# Tuning a helical minibinder against an Actinomycetaceae dehydrogenase

The target, a dehydrogenase from Actinomycetaceae (possibly a single domain): MAELLDEWPIEDEGDTAFGLKELRASLAEKEEVAQIRRDHNLLYGVTAGAKVPPYESVHRNRDGLIFDEETLQVRSEYRKLGLQAPKLNQEPDDHIGLEFNFIAQSCLRSLDALDQDSTTDASRYYGIGAVFMEQHIMEWAPAMLEEAAEAAETRFYRGIMYMSLGALAAYAVGQ

The starting binder, 80 residues long: MTFEERFDELAEEILEALDGPSKDVIEDLVEIFREVIDAVDESEEDDGESDELKELLAFDFGAIAGLALAAAGKPPLKRR

Predicted structure:
């Protein structure tokens, strides 16, 4: 019998612990939906007004433009799992949420392959996610999330940013 | 598939794959996000802004939960 090893830190001072504390405080303080929506739009808005635009291409190229080389690279990686951005050509494929969701899908497909006794497929799916993490997410997301955590006006979004940072740190240790 | 259906499906799959403190954290996140989604449903009249916020909340959960699953790091070698 094997159980999953939990490498996500729960210590009082880790980013994950702080983030969860902020999320619980958001509920306890009854942050309004309108405050959360406003914070999201200020942080992540798809227009030029975003404080911390959530797109890989904006953070990795000198022009700071969306729909750049990284967008096409990311789209090509999504196709390896037969995935496509829900609003193809309307919003950039390299949105941080889509990139993180791709990691989730690669992991879930790896688990499904193991359930079907296909070790080869399981390794392939996990490897696709690991390469994507190294070549895309880790190149920009930690810096972007630190900026977003500083800019966040709600405990809700600050909590989300710290939870994401904690998860990335845990992933890096487990590599 | 709607974003709500995707949220529920992703949450279920991740929770089945996790154990220990990571599972407890994700359970708390699921509860928190569901409470916010319910508040959106209660506070807004039917319009596109409520649907857009729920889609974004589903992405926010997916981002954190997917990273938690990847950080657990070992599932490709685990068998049920």
């Amino acid at each position: 019998m094997a159980e999953l090893l939990d490498e996500w830190p729960i210590e009082d001072e880790g980013d994950t612990a702080f983030g969860l504390k902020e999320l619980r405080a958001s509920l306890a303080e009854k942050e309004e939906v309108a405050q959360i929506r406003r914070d999201h739009n200020l942080l992540y808005g798809v227009t030029a007004g975003a404080k911390v635009p959530p797109y890989e291409s904006v953070h990795r190229n000198r022009d700071g433009l969306i729909f750049d080389e990284e967008t096409l690279q990311v789209r090509s990686e999504y196709r390896k799992l037969g995935l496509q951005a829900p609003k193809l050509n309307q919003e950039p494929d390299d949105h941080i949420g889509l990139e993180f969701n791709f990691i989730a899908q690669s992991c879930l497909r790896s688990l499904d392959a193991l359930d079907q006794d296909s070790t080869t497929d399981a390794s392939r799916y996990y490897g696709i996610g690991a390469v994507f993490m190294e070549q895309h997410i880790m190149e920009w997301a930690p810096a972007m999330l630190e900026e977003a955590a500083e800019a966040a006006e709600t405990r809700f979004y600050r909590g989300i940013m710290y939870m994401s940072l904690g998860a990335l740190a845990a992933y890096a240790v487990g590599q | 598939m709607t974003f709500e259906e995707r949220f529920d499906e992703l949450a279920e799959e991740i929770l089945e794959a996790l154990d220990g403190p990571s599972k407890d954290v994700i359970e708390d996140l699921v509860e928190i996000f569901r409470e916010v989604i319910d508040a959106v449903d209660e506070s807004e009249e039917d319009d596109g802004e409520s649907d857009e916020l729920k889609e974004l909340l589903a992405f926010d959960f997916g981002a954190i939960a997917g990273l938690a699953l990847a950080a657990a790091g070992k599932p490709p070698l685990k068998r049920r």

The site is mostly helical. It includes a hydrophobic stretch with target Phe100, Phe156, Ile160, Met163 and Leu168, the charged Arg24, Arg37 and Asp112, and an N-terminal loop bearing Trp8. All complexes here are computer models, so the binding outcomes are predictions too, not measurements.

Each variant is built on the running best and compared with it, beginning with the starting binder.

## 1. Val25Ile

Val25, in the binder's second helix, rests against target Trp8 and Leu20. Lengthening it to isoleucine leaves predicted binding about the same, so valine stays. Ile25 keeps Trp8 and trades Leu20 for target Ile10, apparently an even exchange.

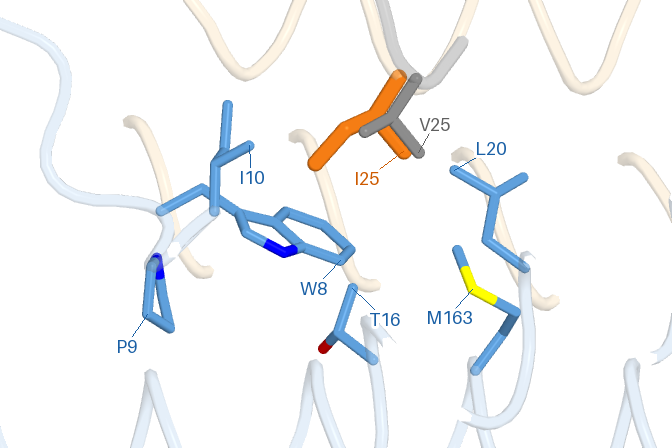
Val25Ile near target Trp8, Ile10 and Leu20, with the old side chain gray, the new one orange and target residues blue. In every panel, a dashed line is a polar contact in that particular model; the text goes by what most predictions agree on, which may be fewer bonds.

## 2. Leu18Asp

Binder Leu18 sits in a loop, with no lasting target contact. Aspartate is predicted to impair binding severely and is dropped. The model finds no reliable placement, and lost contacts don't explain why. Leucine may support the binder's own fold.

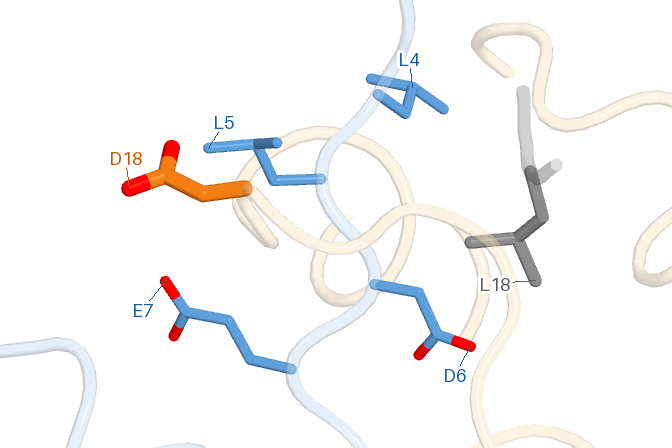
Leu18Asp, overlaid on the earlier design's pose, near target Leu4, Leu5, Asp6 and Glu7.

## 3. Asp28Glu

Asp28, in the binder's second helix, forms a salt bridge with target Arg24. Glutamate is predicted to improve binding and joins the running best. The bridge survives, and the extra methylene probably helps by letting the side chain also lie against target Leu20.

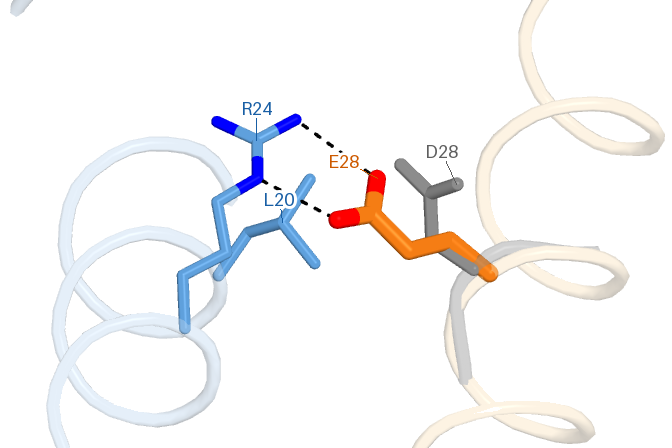
Asp28Glu beside target Leu20 and Arg24.

## 4. Ile14Val/Ile32Trp/Ala39Tyr/Phe59Trp

Binder Ile14 and Ala39 only graze target Leu108 and Val33, respectively. Ile32 meets target Leu23 and Leu27, and Phe59 meets target Leu98. The predicted effect is strongly negative, and the set is discarded. No dependable pose emerges. The larger aromatics may crowd the interface, but no single change can be blamed.

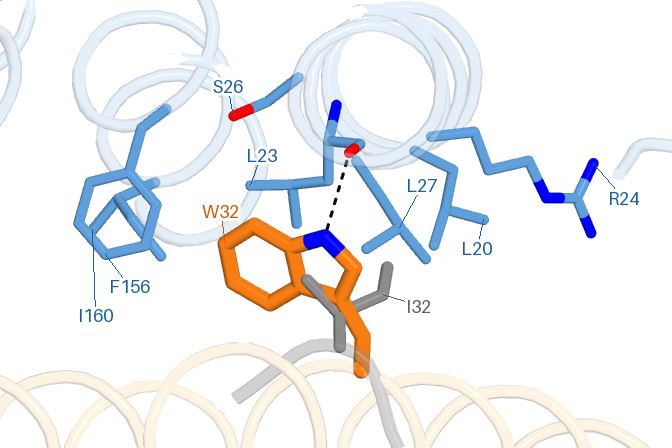
Ile32Trp among target Leu23, Leu27, Phe156 and Ile160.

## 5. Leu57Asn

Leu57, in the binder's third helix, leans on target Phe156. Asparagine is predicted to diminish binding sharply, so leucine stays. The variant cannot be placed with confidence, plausibly because a polar amide is a poor substitute for hydrocarbon against that ring.

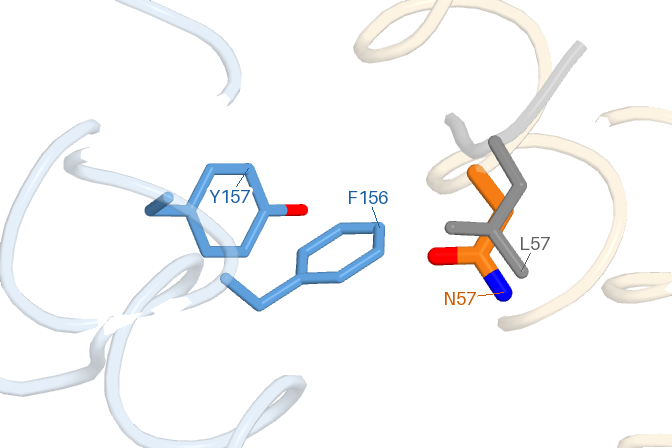
Leu57Asn near target Phe156 and Tyr157.

## 6. Leu69Arg

Further along that helix, binder Leu69 covers target Cys107 and Leu108. Arginine is predicted to impair binding and is rejected. It keeps only Leu108, the binder shifts, and binder Lys74 loses target Tyr171. A long, charged side chain seems ill suited to this nonpolar patch.

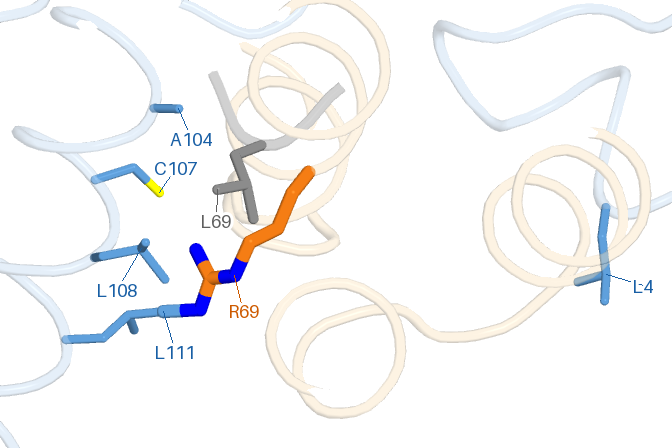
Leu69Arg near target Cys107, Leu108 and Leu111.

## 7. Glu28Lys

Binder Glu28 touches target Leu20 and pairs with target Arg24. Reversing its charge has a large negative predicted effect, so glutamate remains. Lys28 loses both partners and meets target Trp8 in a displaced pose. Repulsion from Arg24 is the likely cause, consistent with both acids doing better here.

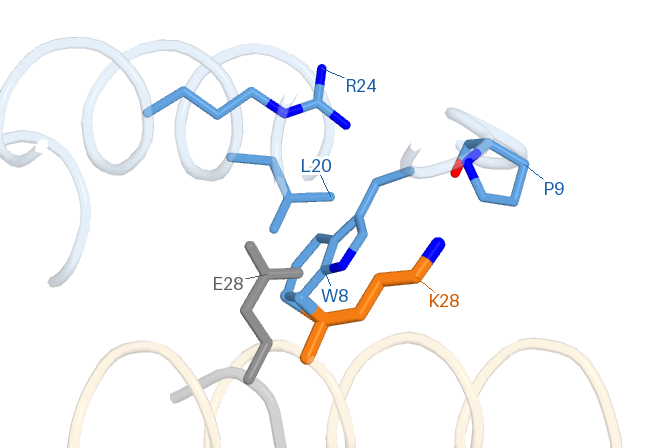
Glu28Lys with target Trp8, Leu20 and Arg24.

## 8. Ala68Val/Leu77Arg

Ala68, in the binder's third helix, touches target Trp8, while Leu77 in the binder's tail has no regular partner. The pair is predicted to boost binding, and both changes carry forward.

Val68 stays on Trp8, and Arg77 just brushes target Leu5 and Leu114. Elsewhere, binder Glu45 gains a salt bridge with target Arg37. Valine may fill the space beside the tryptophan better, but the two changes can't be separated.

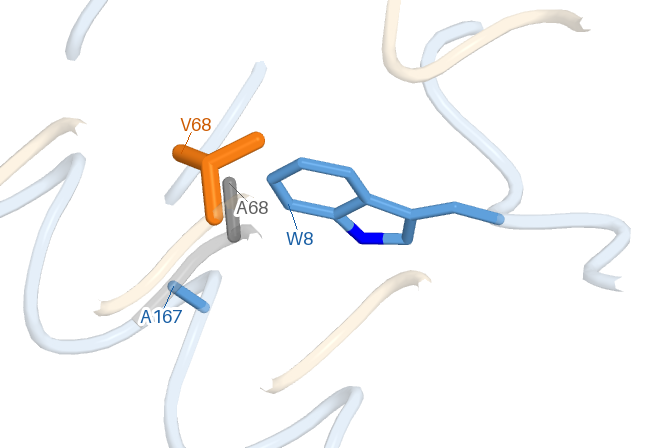
Ala68Val beside target Trp8 and Ala167.

## 9. Ile64Val

Ile64, in the binder's third helix, contacts target Met163. Trimming it to valine is predicted to improve binding, giving a new running best. Val64 still reaches Met163, binder Ala71 gains target Trp8, and binder Ser22 leaves Trp8 to hydrogen-bond with target Asp6. The smaller side chain may let the helices settle differently, though the local contact doesn't explain the gain.

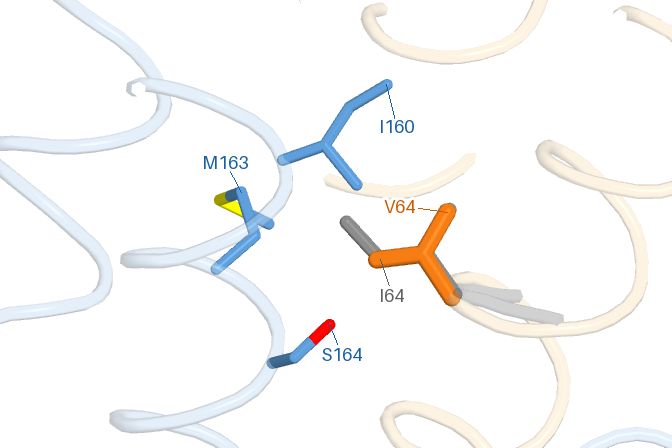
Ile64Val near target Ile160, Met163 and Ser164.

## 10. Ala63Glu

Next door, binder Ala63 sits against target Phe100. With glutamate the predicted effect is negative, and alanine is retained. Glu63 keeps Phe100 and adds a hydrogen bond to target Ser164, but binder Asp60 loses target His40 and Tyr44. The new bond probably cannot pay for putting a larger, charged group in largely nonpolar surroundings.

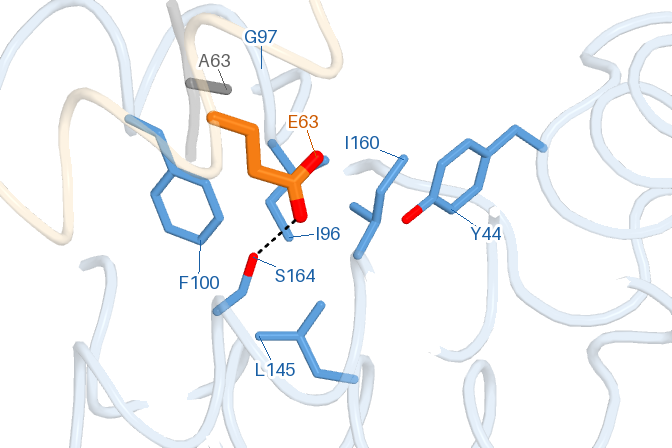
Ala63Glu among target Tyr44, Phe100, Ile160 and Ser164.

## 11. Leu67His

One helical turn on, binder Leu67 nestles among target Phe100, Ser164 and Leu168. Histidine is predicted to diminish binding greatly and is not kept. It retains Phe100 and Leu168 and swaps Ser164 for target Ala167, but the pose moves and binder Asp60 again loses His40 and Tyr44. A flat, polar ring likely fits this pocket less well than leucine.

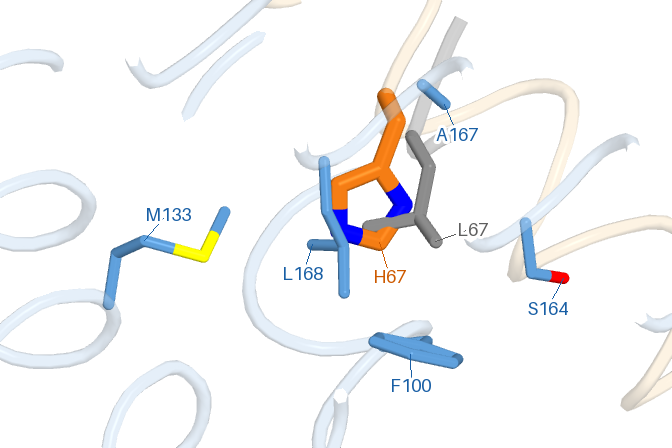
Leu67His among target Phe100, Ser164, Ala167 and Leu168.

## 12. Arg77Phe

Arg77, in the binder's tail, has no persistent target contact. Phenylalanine makes no clear difference to predicted binding, so arginine stays. Yet Phe77 reaches target Leu4, Ser110, Leu111, Leu114 and Tyr126. Pinning down a flexible tail may cost about as much as those contacts return.

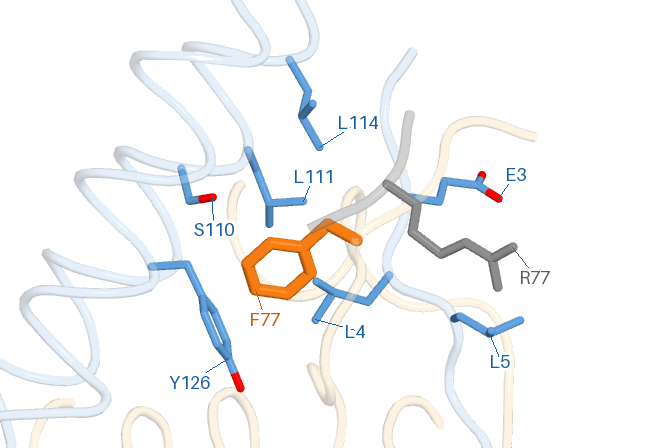
Arg77Phe near target Leu4, Leu111, Leu114 and Tyr126.

## 13. Leu53Gly/Leu67Ile

In the binder's third helix, Leu53 lies against target Arg37, and Leu67 occupies the pocket by target Phe100. Together the changes are predicted to impair binding heavily, and neither is kept.

Gly53 loses its contact, while Ile67 gives up target Ser164 and reaches target Ile103, Met133 and Ala167. Glycine may weaken the helix, or isoleucine's branching may distort the fit. This variant can't tell us which.

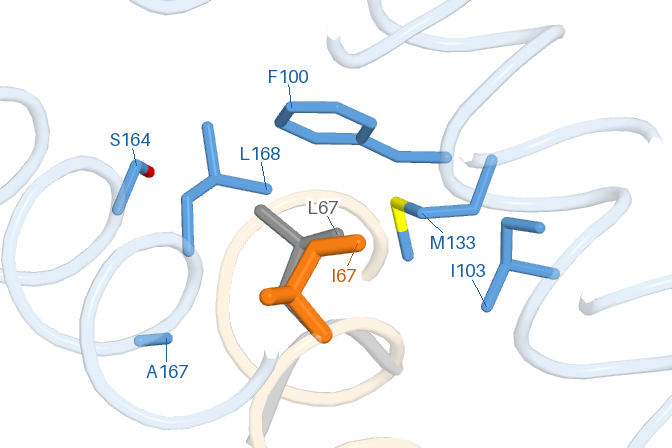
Leu67Ile among target Phe100, Ile103, Met133 and Leu168.

## 14. Asp19Ser/Leu29Phe/Leu67Thr/Arg80Gly

Binder Asp19 skims target Asp6, Leu29 touches target Met163, Leu67 fills the Phe100 pocket, and Arg80 has no steady partner. Here the predicted effect is strongly negative, leaving the running best unchanged.

Ser19 hydrogen-bonds to Asp6, Phe29 adds target Leu23, and Gly80 stays free. Thr67, however, loses target Phe100 and Ser164. An underfilled pocket is a reasonable suspect, although the other changes may contribute.

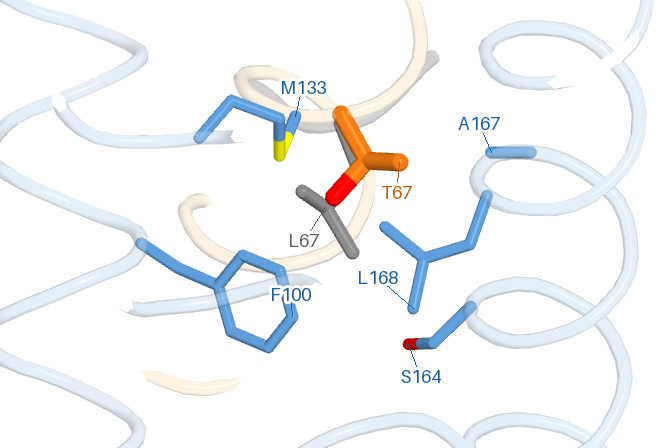
Leu67Thr with target Phe100, Ala167 and Leu168.

## 15. Ala63Phe/Gly66Ile

In the binder's third helix, Ala63 meets target Phe100, and Gly66 lightly touches target Ile103 and Ala104. Enlarging both is predicted to diminish binding drastically, so both stay small. No credible pose is found. This face probably lies too close to the target for the added bulk, whether one change is responsible or both.

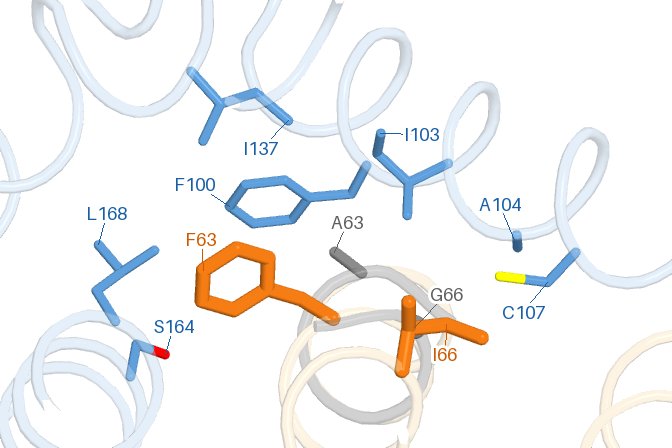
Ala63Phe/Gly66Ile near target Phe100, Ile103 and Ala104.

## 16. Glu13Arg/Ser22Ala/Gly48Glu/Leu53Phe

Glu13, in the binder's first helix, touches target Leu108 and sits near the like-charged target Asp112. Binder Ser22 hydrogen-bonds to target Asp6, Gly48 has no stable contact, and Leu53 rests on target Arg37. The combination is predicted to boost binding and becomes the running best.

Arg13 keeps Leu108 and forms a salt bridge with Asp112. Ala22 exchanges Asp6 for target Trp8, Glu48 remains unengaged, and Phe53 spreads across target Val33, Ile36, Arg37 and His40. Charge pairing and fuller packing are plausible contributors, but neither is tested alone.

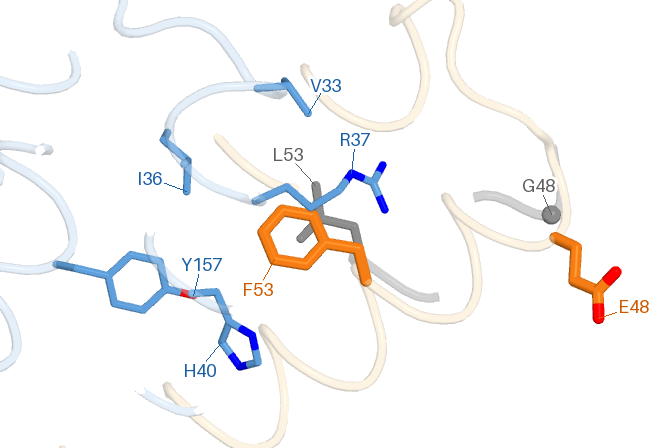
Leu53Phe and Gly48Glu, with target Val33, Ile36, Arg37 and His40.

## The best design

Variant 16 is the best overall, carrying Glu13Arg/Ser22Ala/Asp28Glu/Gly48Glu/Leu53Phe/Ile64Val/Ala68Val/Leu77Arg. Its modelled interface is confident, and it is predicted to bind far better than the starting design.

Final sequence: MTFEERFDELAERILEALDGPAKDVIEELVEIFREVIDAVDESEEDDEESDEFKELLAFDFGAVAGLVLAAAGKPPRKRR

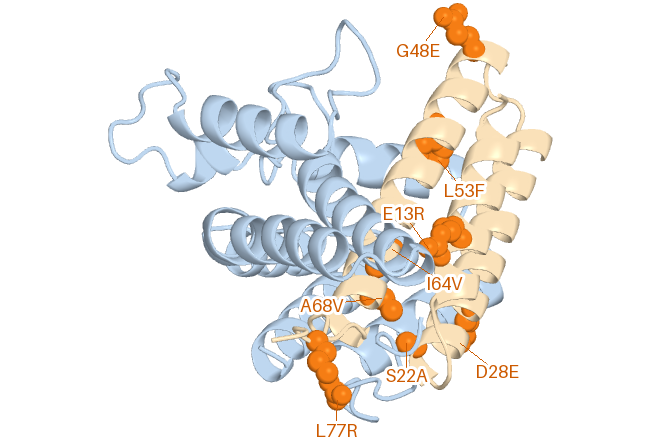
The whole final complex, with the target pale blue, the binder pale orange and side chains that differ from the start as orange spheres.

## What this target wants

The predictions favor a closely fitted hydrophobic face on the binder's third helix: Leu57 against target Phe156, Val64 against Met163, Leu67 between Phe100 and Leu168, and Leu69 over Cys107 and Leu108. They also favor keeping binder positions 63 and 66 small, though 66 is only tested in combination. Binder Ile32, Phe33 and Val36 add second-helix packing around target Phe156.

Around that core, the models favor complementary charges, most clearly binder Glu28 opposite target Arg24. Binder Arg13 opposite Asp112, Phe53 beside Arg37 and His40, and Val68 on Trp8 also belong to the favored design, but each arrives with other changes.

The predictions argue against polar or charged replacements at binder positions 57, 63, 67 and 69, a positive charge at 28, aspartate at 18, and several bulky additions at once. Extra contacts alone are a poor guide, as binder Glu63 and Phe77 both add them without improving predicted binding.